Fitting a minibinder to the loops of a phosphoesterase

The chemical problem at this site was to match a surface made of loops, where aromatic rings, charged side chains and exposed backbone lie close together. A binder has to cover the greasy parts without leaving polar groups short of partners. The target was a calcineurin-like phosphoesterase domain-containing protein from Burkholderiales.

Target sequence: MKIIQFSDLHITPPDGLLFGSDPLDRLRSCVQHVNRHHADADLCVLTGDLTHAGHPRAYERLCEGLQDLIPPVRLMMGNHDSRSAFHSVFPQATTDLPGFVQHAETLGDWRLIYLDTLEDGYTNGFLCTRRLQWLQQELAAHSGPVMLFSHHPLPALQYPSMDWLRMSNASDLLPLLKAHPAPVHLFSGHVHRCASGVWNGLHFVTVNGTNHQHELDLEREGAATSTFEPASYALILPNADGLTVHFQPFGYEELRFPYTGDLSALKCV

Starting minibinder, 70 residues: DWKEEFKKEFEELKKESGLDESLFPGQPNLINIFFDFISYLYYLGAEENPDIIKKAEKLFKKYSPKFVRR

The two are predicted to dock like this:
């Protein structure tokens, strides 16, 4: 089983540059890399902020950028997205909860759950009573290991400029997740950084954006600063003992050379 | 309402900055436009206009508690 996660695409309408770059060009670079190296992936999960401004024409351009992607896709909402604009372009998108872009599926022994954490008019994530009740039912119906995808991280990441914009009611989810009889792994975007850790005994991962990143500053409060640190996708590899996550950079020159085993030509420093 | 007051103060700051409004594509979510504005100030040459950056940071500090749902 092989799952690809990438996030925070920020697709713009036609002629809309973002920080001097067309986010669609960066998405196409991601798609080419995935197709070349991981065409056999079971699916690609896009963990929200599909568009920069929730514009219908940006969703049309997203569809163009994804048309050549070989693995099947799962699309999620972020705080920059519009559900109405998304549905106008993707009218057949799967949902298990009317009014939200939220669903779940089984892949092998794993339950994959795609949360809709978008709250209209706000930047942080939130899961209302209807969405929480749906999650409780999904977790009660399955006893196997879970991958929980959300745009917004549940934990604070010791990242002050972004932590205030996380899931504001993660404390309402935590009892449900801890009661689950098998491991629950958390996968998010939003912070435009690759990070991993443990929150209340739950493994979590964030993947950086396909277009632009946020600078890591452990002390900066207020608005995050943006950078063009290399973009990555997450390669998620479940196995009998758990799972492994690799962060795979793309858009670099792919030179490969063997280790020869002859160290006599190497200089010591 | 804080949204109307914020909008007025933000519009004044945008005019003072001289940034082209075409830099803010799509339907305006006022909060998202404000984050874009701050990001473009840093991207386009924040070092050249430190007074605008200070005013933007004051406006952010004043209104950012309203940007989140508890």
């Amino acid at each position: 089983m092989k799952i690809i996660q990438f996030s925070d695409l920020h697709i713009t309408p036609p002629d809309g540059l973002l920080f001097g770059s067309d986010p669609l060009d960066r998405l196409r670079s991601c798609v080419q890399h995935v197709n070349r190296h991981h065409a056999d992936a079971d699916l690609c999960v896009l963990t929200g902020d599909l568009t920069h401004a929730g514009h219908p024409r940006a969703y049309e351009r997203l569809c163009e950028g994804l048309q050549d992607l070989i693995p099947p896709v799962r699309l999620m909402m972020g705080n920059h997205d519009s559900r109405s604009a998304f549905h106008s372009v993707f009218p057949q998108a799967t949902t298990d909860l009317p009014g939200f872009v939220q669903h779940a599926e089984t892949l092998g022994d794993w339950r994959l759950i795609y949360l809709d954490t978008l709250e209209d008019g706000y930047t942080n994530g939130f899961l209302c009573t209807r969405r929480l009740q749906w999650l409780q039912q999904e977790l009660a119906a399955h006893s196997g290991p879970v991958m929980l995808f959300s745009h917004h991280p549940l934990p604070a990441l010791q990242y002050p400029s972004m932590d205030w914009l996380r899931m504001s009611n993660a404390s309402d989810l935590l009892p449900l997740l801890k009661a689950h009889p098998a491991p629950v792994h958390l996968f998010s975007g939003h912070v435009h950084r690759c990070a991993s850790g443990v929150w209340n005994g739950l493994h979590f991962v964030t993947v950086n954006g396909t277009n632009h990143q946020h600078e890591l500053d452990l002390e900066r409060e207020g608005a995050a600063t943006s950078t063009f640190e290399p973009a990555s996708y997450a390669l998620i590899l479940p196995n009998a003992d758990g799972l492994t996550v690799h962060f795979q950079p793309f858009g670099y020159e792919e030179l490969r050379f063997p280790y020869t085993g002859d160290l006599s030509a190497l200089k010591c420093v | 309402d804080w949204k109307e007051e914020f909008k007025k103060e933000f519009e004044e700051l945008k005019k003072e900055s001289g940034l082209d409004e075409s830099l803010f594509p799509g339907q305006p979510n006022l909060i998202n436009i404000f984050f874009d504005f701050i990001s473009y100030l840093y991207y386009l040459g924040a070092e050249e206009n430190p007074d605008i950056i200070k005013k933007a940071e004051k406006l952010f500090k004043k209104y950012s508690p309203k940007f989140v749902r508890r």

Every structure and binding effect described here was computed, and none was measured. The starting binder met the target through its second and third helices and its tail, and each variant added a few swaps to the running best.

The first variant, Ser64Ile with Val68His, was predicted to be a worse binder than the starting design. Binder Ser64, in the third helix, and Val68, in the tail, had both rested on target Trp164, with Val68 also touching target Asn124. The variant had no reliable pose, so crowding of the tryptophan by larger side chains was only a possibility.

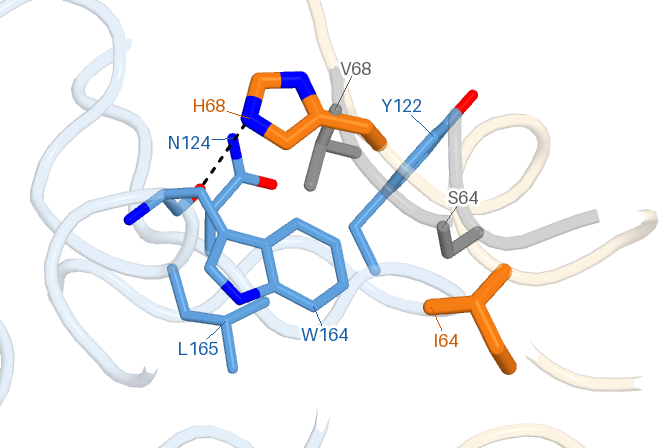
Val68His and Ser64Ile near target Asn124 and Trp164, with old side chains gray, new ones orange and target residues blue. These views use one predicted model apiece and draw its polar contacts as dashes; only those that persist from model to model count as bonds in the text.

Once Phe67Tyr and Arg69Gln were made, the predicted interaction was undermined. Binder Phe67 had lain against target Trp164, while Arg69 formed a salt bridge with target Glu119 and leaned on Tyr122 and Phe126. Glutamine gives up that charge and tyrosine adds a hydroxyl, but without a dependable pose neither could be blamed.

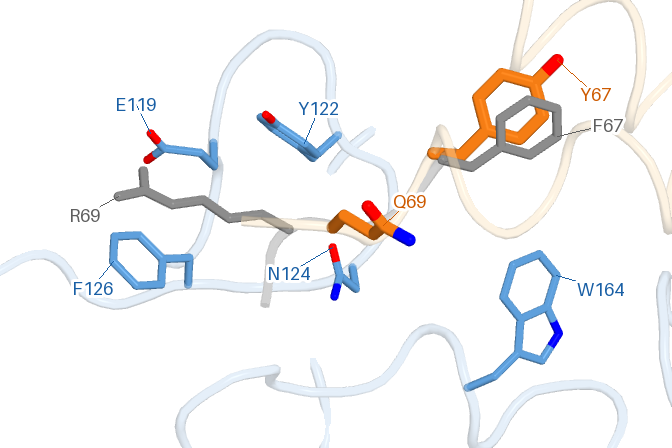
Arg69Gln and Phe67Tyr with target Glu119, Tyr122, Phe126 and Trp164.

When Tyr42Trp and Val68Lys were introduced, predicted binding declined. Binder Tyr42, in the second helix, had hydrogen-bonded to target Arg220, and tryptophan lacks its hydroxyl. Lysine brought a charge where valine had covered target Trp164. Either might have hurt, though the new contacts were uncertain.

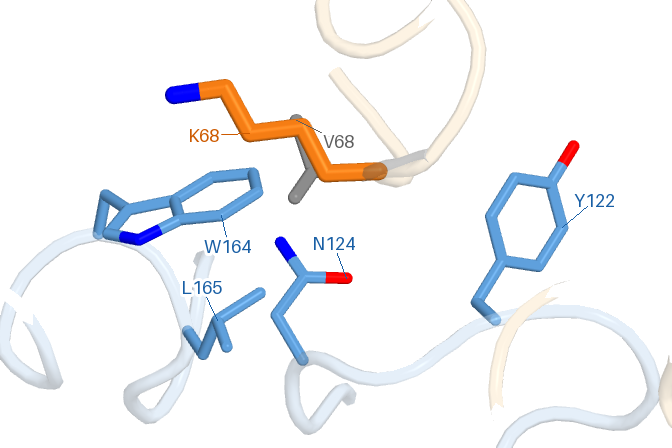
Val68Lys beside target Asn124 and Trp164.

The variant combining Phe67Leu, Val68Glu and Arg69Glu was a worse predicted binder than the running best, and it too could not be placed reliably. It shrank one binder side chain on target Trp164, charged another, and reversed the charge facing target Glu119.

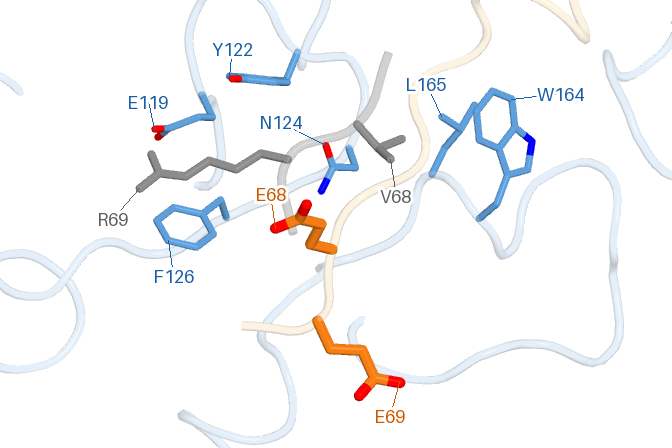
Arg69Glu and Val68Glu near target Glu119 and Trp164, with the variant laid onto the earlier pose.

Once Asn32Asp and Tyr43Leu were made, the modelled interaction was essentially preserved. Both sat in the binder's second helix. Asp32 stayed against target His80 and gained a hydrogen bond to Thr123. Leu43 lost the tyrosine's hydrogen bond to the backbone of target Phe19 but still touched that residue. The changes may have offset each other, and the starting design remained the running best.

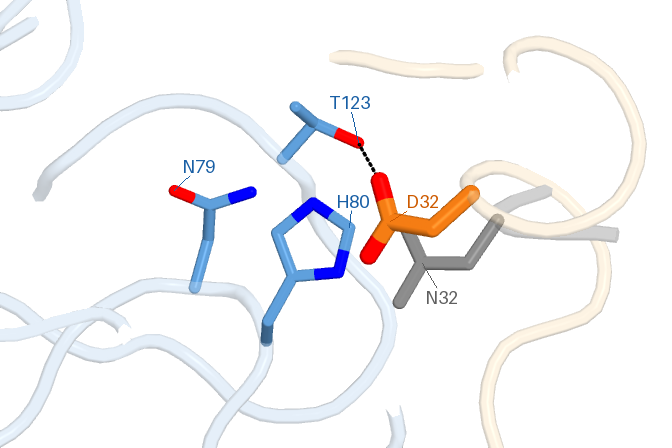
Asn32Asp among target Asn79, His80 and Thr123.

When Phe35Leu and Phe60Ile were introduced, predicted binding improved. Both binder rings, one on the second helix and one on the third, had pressed on target Trp164. Their replacements touched less, Leu35 keeping target Thr123 and Ile60 keeping Gly222. Meanwhile binder Gln27 and Asn29 gained hydrogen bonds to the backbone of target His52 and Tyr122, respectively. Perhaps less bulk let the binder settle differently. Both swaps were carried forward.

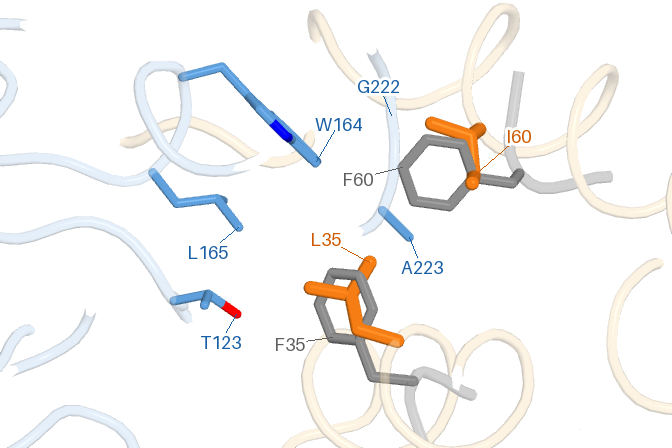
Phe35Leu and Phe60Ile near target Thr123, Trp164 and Gly222.

The variant with Glu57Asp, Arg69Glu and Arg70Met was predicted to bind about as well as the running best. Binder Asp57, in the third helix, retained the salt bridge to target Arg220. Glu69 lost the bridge to target Glu119, but binder Met70 lay across target Glu119, Tyr122, Asn124 and Phe126, where Arg70 had made little contact. Methionine plausibly took over the packing role of Arg69. The swaps were not kept.

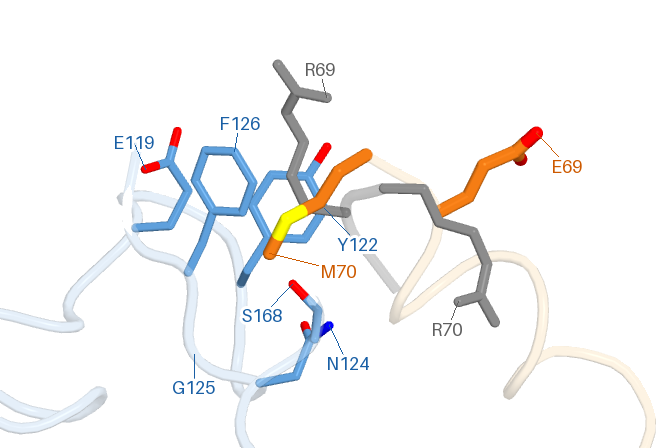
Arg69Glu and Arg70Met near target Glu119, Tyr122 and Phe126, with the old binder laid onto the new pose.

Once Ile31Leu and Tyr42Glu were made, the predicted interaction was greatly strengthened. In the binder's second helix, Ile31 had only grazed the target, whereas Leu31 nestled against target Thr123 and Trp164. Glu42 turned a neutral hydrogen bond with target Arg220 into a salt bridge and also hydrogen-bonded to Thr225. Fuller nonpolar contact and charge pairing could each have helped, and both swaps entered the running best.

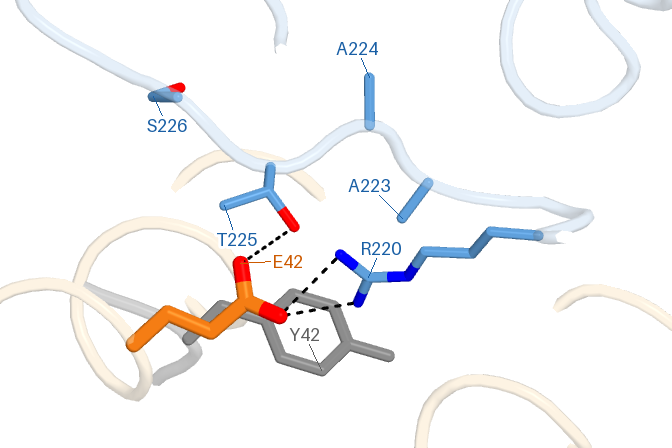
Tyr42Glu facing target Arg220 and Thr225.

When Glu42Ala and Glu57Ala were introduced, predicted binding declined sharply, and no trustworthy pose remained. These binder glutamates had both formed salt bridges with target Arg220. Since alanine offers no countercharge, the result suggested that pairing this arginine mattered, without separating the two contributions.

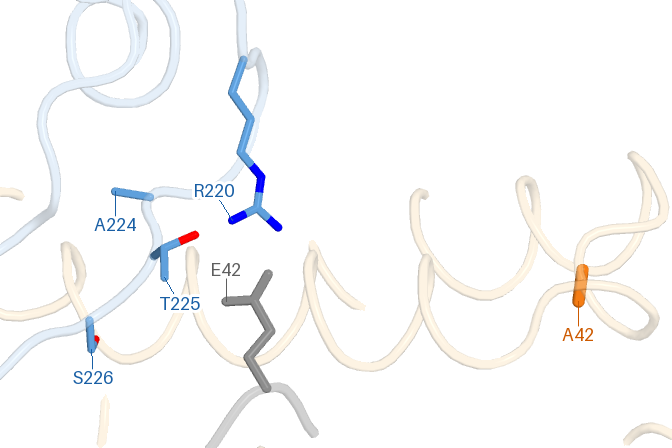
Glu42Ala near target Arg220 and Thr225, with the variant laid onto the earlier pose.

The Ile38Thr and Glu42His variant was a worse predicted binder than the running best. In the binder's second helix, Thr38 still touched target Ala223, though with a smaller, more polar side chain. His42 rested on target Thr225 but lost both the hydrogen bond to it and the salt bridge to Arg220, a likely cost.

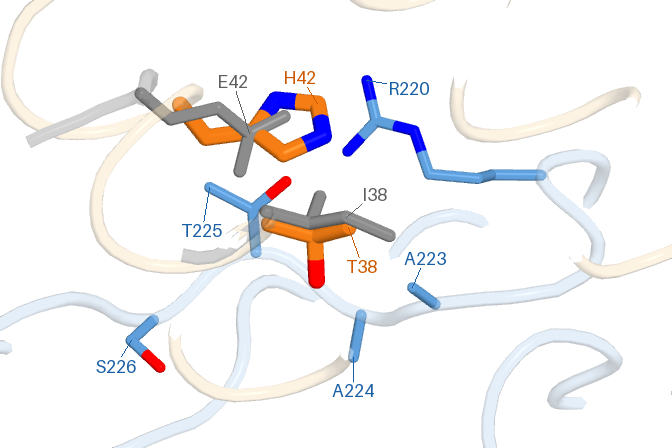
Glu42His and Ile38Thr near target Arg220, Ala223 and Thr225.

Once Asn29Gly, Leu35Tyr and Glu42Asp were made, the predicted interaction was severely undermined. Binder Asn29, in a loop, had hydrogen-bonded to the backbone of target Gly121. Glycine removed that side chain, tyrosine returned bulk to binder position 35, and aspartate shortened the reach toward target Arg220. With the pose unresolved, these remained competing explanations.

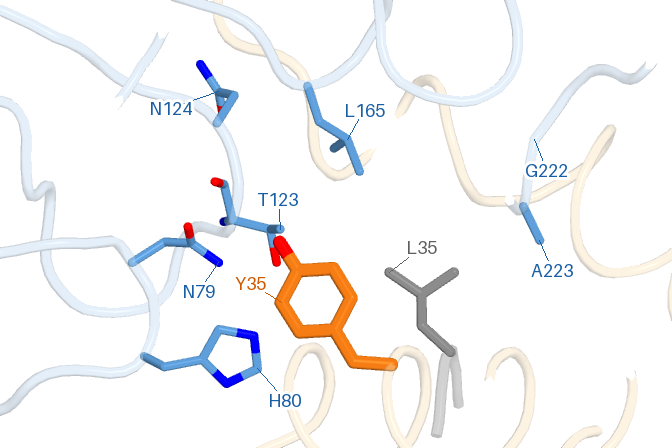
Leu35Tyr near target Thr123, Leu165 and Ala223, with the variant laid onto the earlier pose.

When Ile38Met and Ser64Ile were introduced, predicted binding declined. Binder Met38 still touched target Ala223 and Ile64 still touched target Trp164, so the contacts did not explain the loss. Isoleucine at 64 had now appeared in two weaker variants, though never alone.

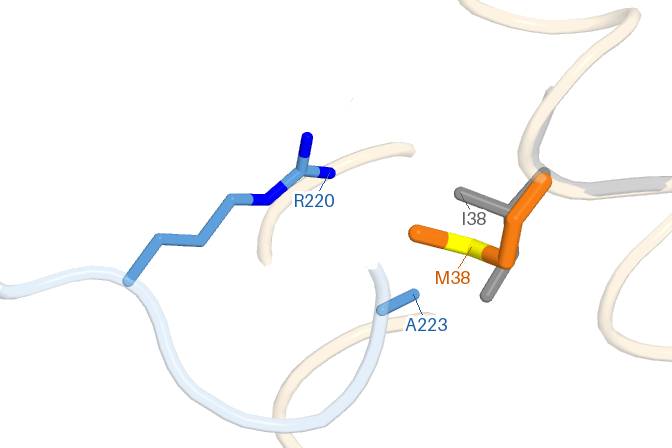
Ile38Met beside target Arg220 and Ala223.

The Asn32Tyr and Tyr40Val variant was predicted to be a much worse binder than the running best. Binder Asn32 had fitted against target His80 while hydrogen-bonding to Thr123. Binder Tyr40, further along that helix, had covered target Leu18 and Phe19 and hydrogen-bonded to the latter's backbone. No convincing pose emerged, but a large ring might not fit the first spot, and valine could not supply the second spot's side-chain hydrogen bond.

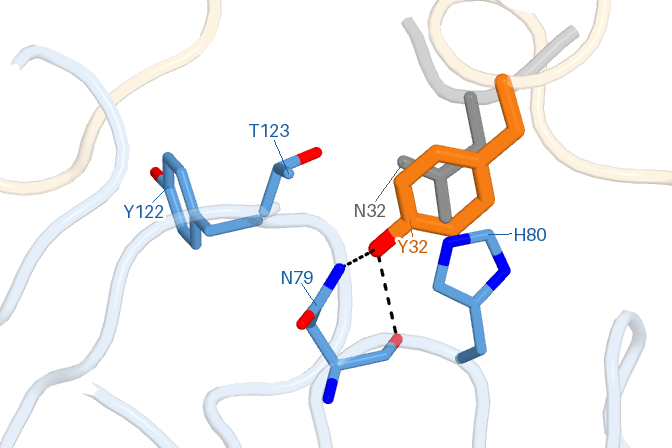
Asn32Tyr among target Asn79, His80 and Thr123.

Once Pro25Glu, Ser39Ala and Tyr43Phe were made, the predicted interaction was strengthened. Binder Pro25, in a loop, had touched target Thr12, Leu17 and His52, while Glu25 found no lasting partner. Binder Ala39 and Phe43 stayed on target Phe19, giving up hydrogen bonds to target Ser226 and the Phe19 backbone, respectively. Binder Asn32 gained one to the backbone of target Asn79. Nonpolar groups may suit the phenylalanine better, and alanine favors helices, but the contacts did not clearly explain the gain. All three swaps were carried forward.

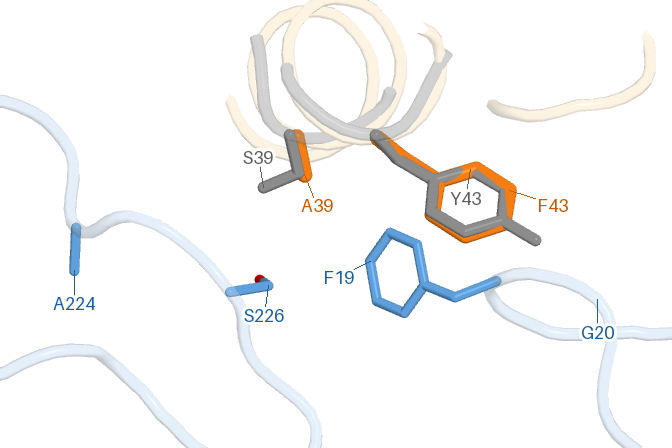
Ser39Ala and Tyr43Phe near target Phe19 and Ser226.

When Ile60Leu and Ser64Gly were introduced, predicted binding held about steady. Binder Leu60 added target Ala223 to the isoleucine's contacts with Trp164 and Gly222, while binder Leu35 lost touch with that alanine and Gly64 only brushed the tryptophan. This looked like an even trade, and the running best stayed unchanged.

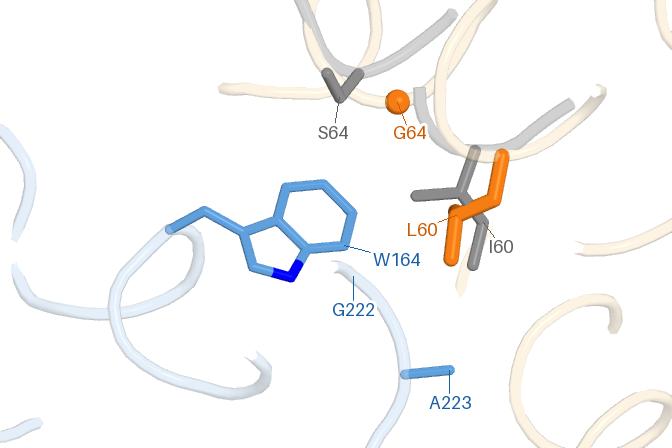
Ile60Leu and Ser64Gly near target Trp164, Gly222 and Ala223.

The variant with Tyr40Val, Glu42Arg and Glu57Asn was a far worse predicted binder than the running best. Binder Val40 still touched target Phe19 but lost the hydrogen bond to its backbone. Both salt bridges to target Arg220 disappeared, and binder Arg42 placed a positive charge beside it. New hydrogen bonds from Arg42 to target Ala223, Ala224 and Thr225 apparently could not compensate.

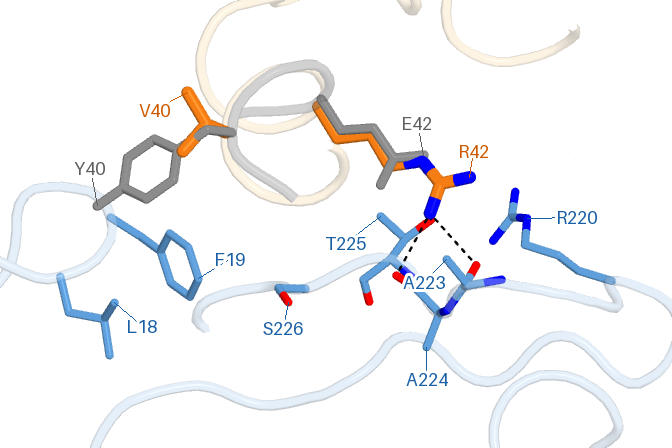
Glu42Arg and Tyr40Val with target Phe19, Arg220 and Thr225.

Once Leu35Ala, Glu42Ile and Arg69Val were made, the predicted interaction was badly undermined, leaving no credible pose. The swaps trimmed the binder side chain touching target Ala223 and removed charged partners of target Arg220 and Glu119. Any of these losses could have contributed.

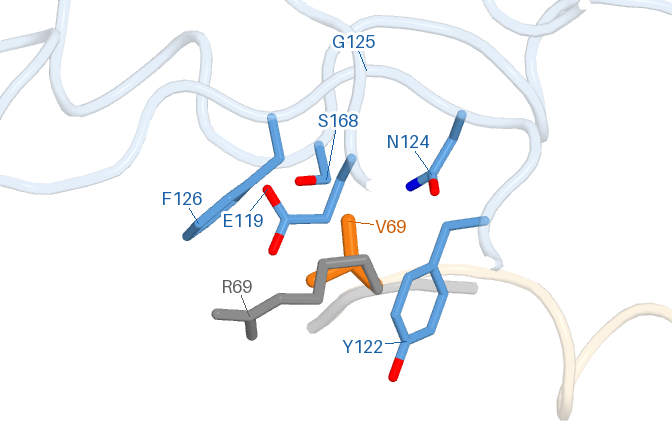
Arg69Val near target Glu119, Tyr122 and Phe126.

The best design overall therefore carried Pro25Glu, Ile31Leu, Phe35Leu, Ser39Ala, Tyr42Glu, Tyr43Phe and Phe60Ile. It was predicted to bind far better than the start, with a confidently modelled interface.

Final sequence: DWKEEFKKEFEELKKESGLDESLFEGQPNLLNIFLDFIAYLEFLGAEENPDIIKKAEKLIKKYSPKFVRR

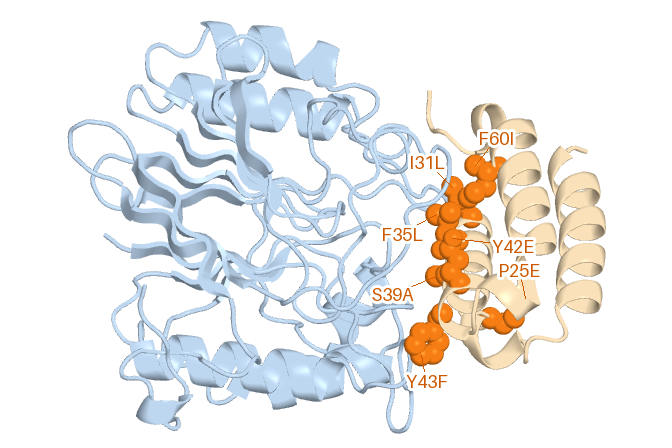
The final complex, with the target pale blue, the binder pale orange and side chains that differ from the start as orange spheres.

Although swaps were always tested in groups, the predictions favored a consistent arrangement. Target Arg220 was best met by acids at binder positions 42 and 57, with glutamate at 42 and either acid at 57. Around target Trp164 and Ala223, they favored medium aliphatic side chains at binder 31, 35, 38 and 60, with a small residue at 64 and valine at 68. Target Phe19 suited binder Ala39, Tyr40 and Phe43. Binder Asn29, Asn32 and Asp36 supplied hydrogen bonds near target Tyr122, Thr123 and His52, while Arg69, or possibly Met70 in its stead, covered the patch around target Glu119 and Phe126.

The predictions argued against replacing binder Glu42, above all when the acid at 57 went too. With less certainty, they also disfavored large rings at binder 32 and 35, valine at 40, isoleucine at 64, and polar or charged residues at 68.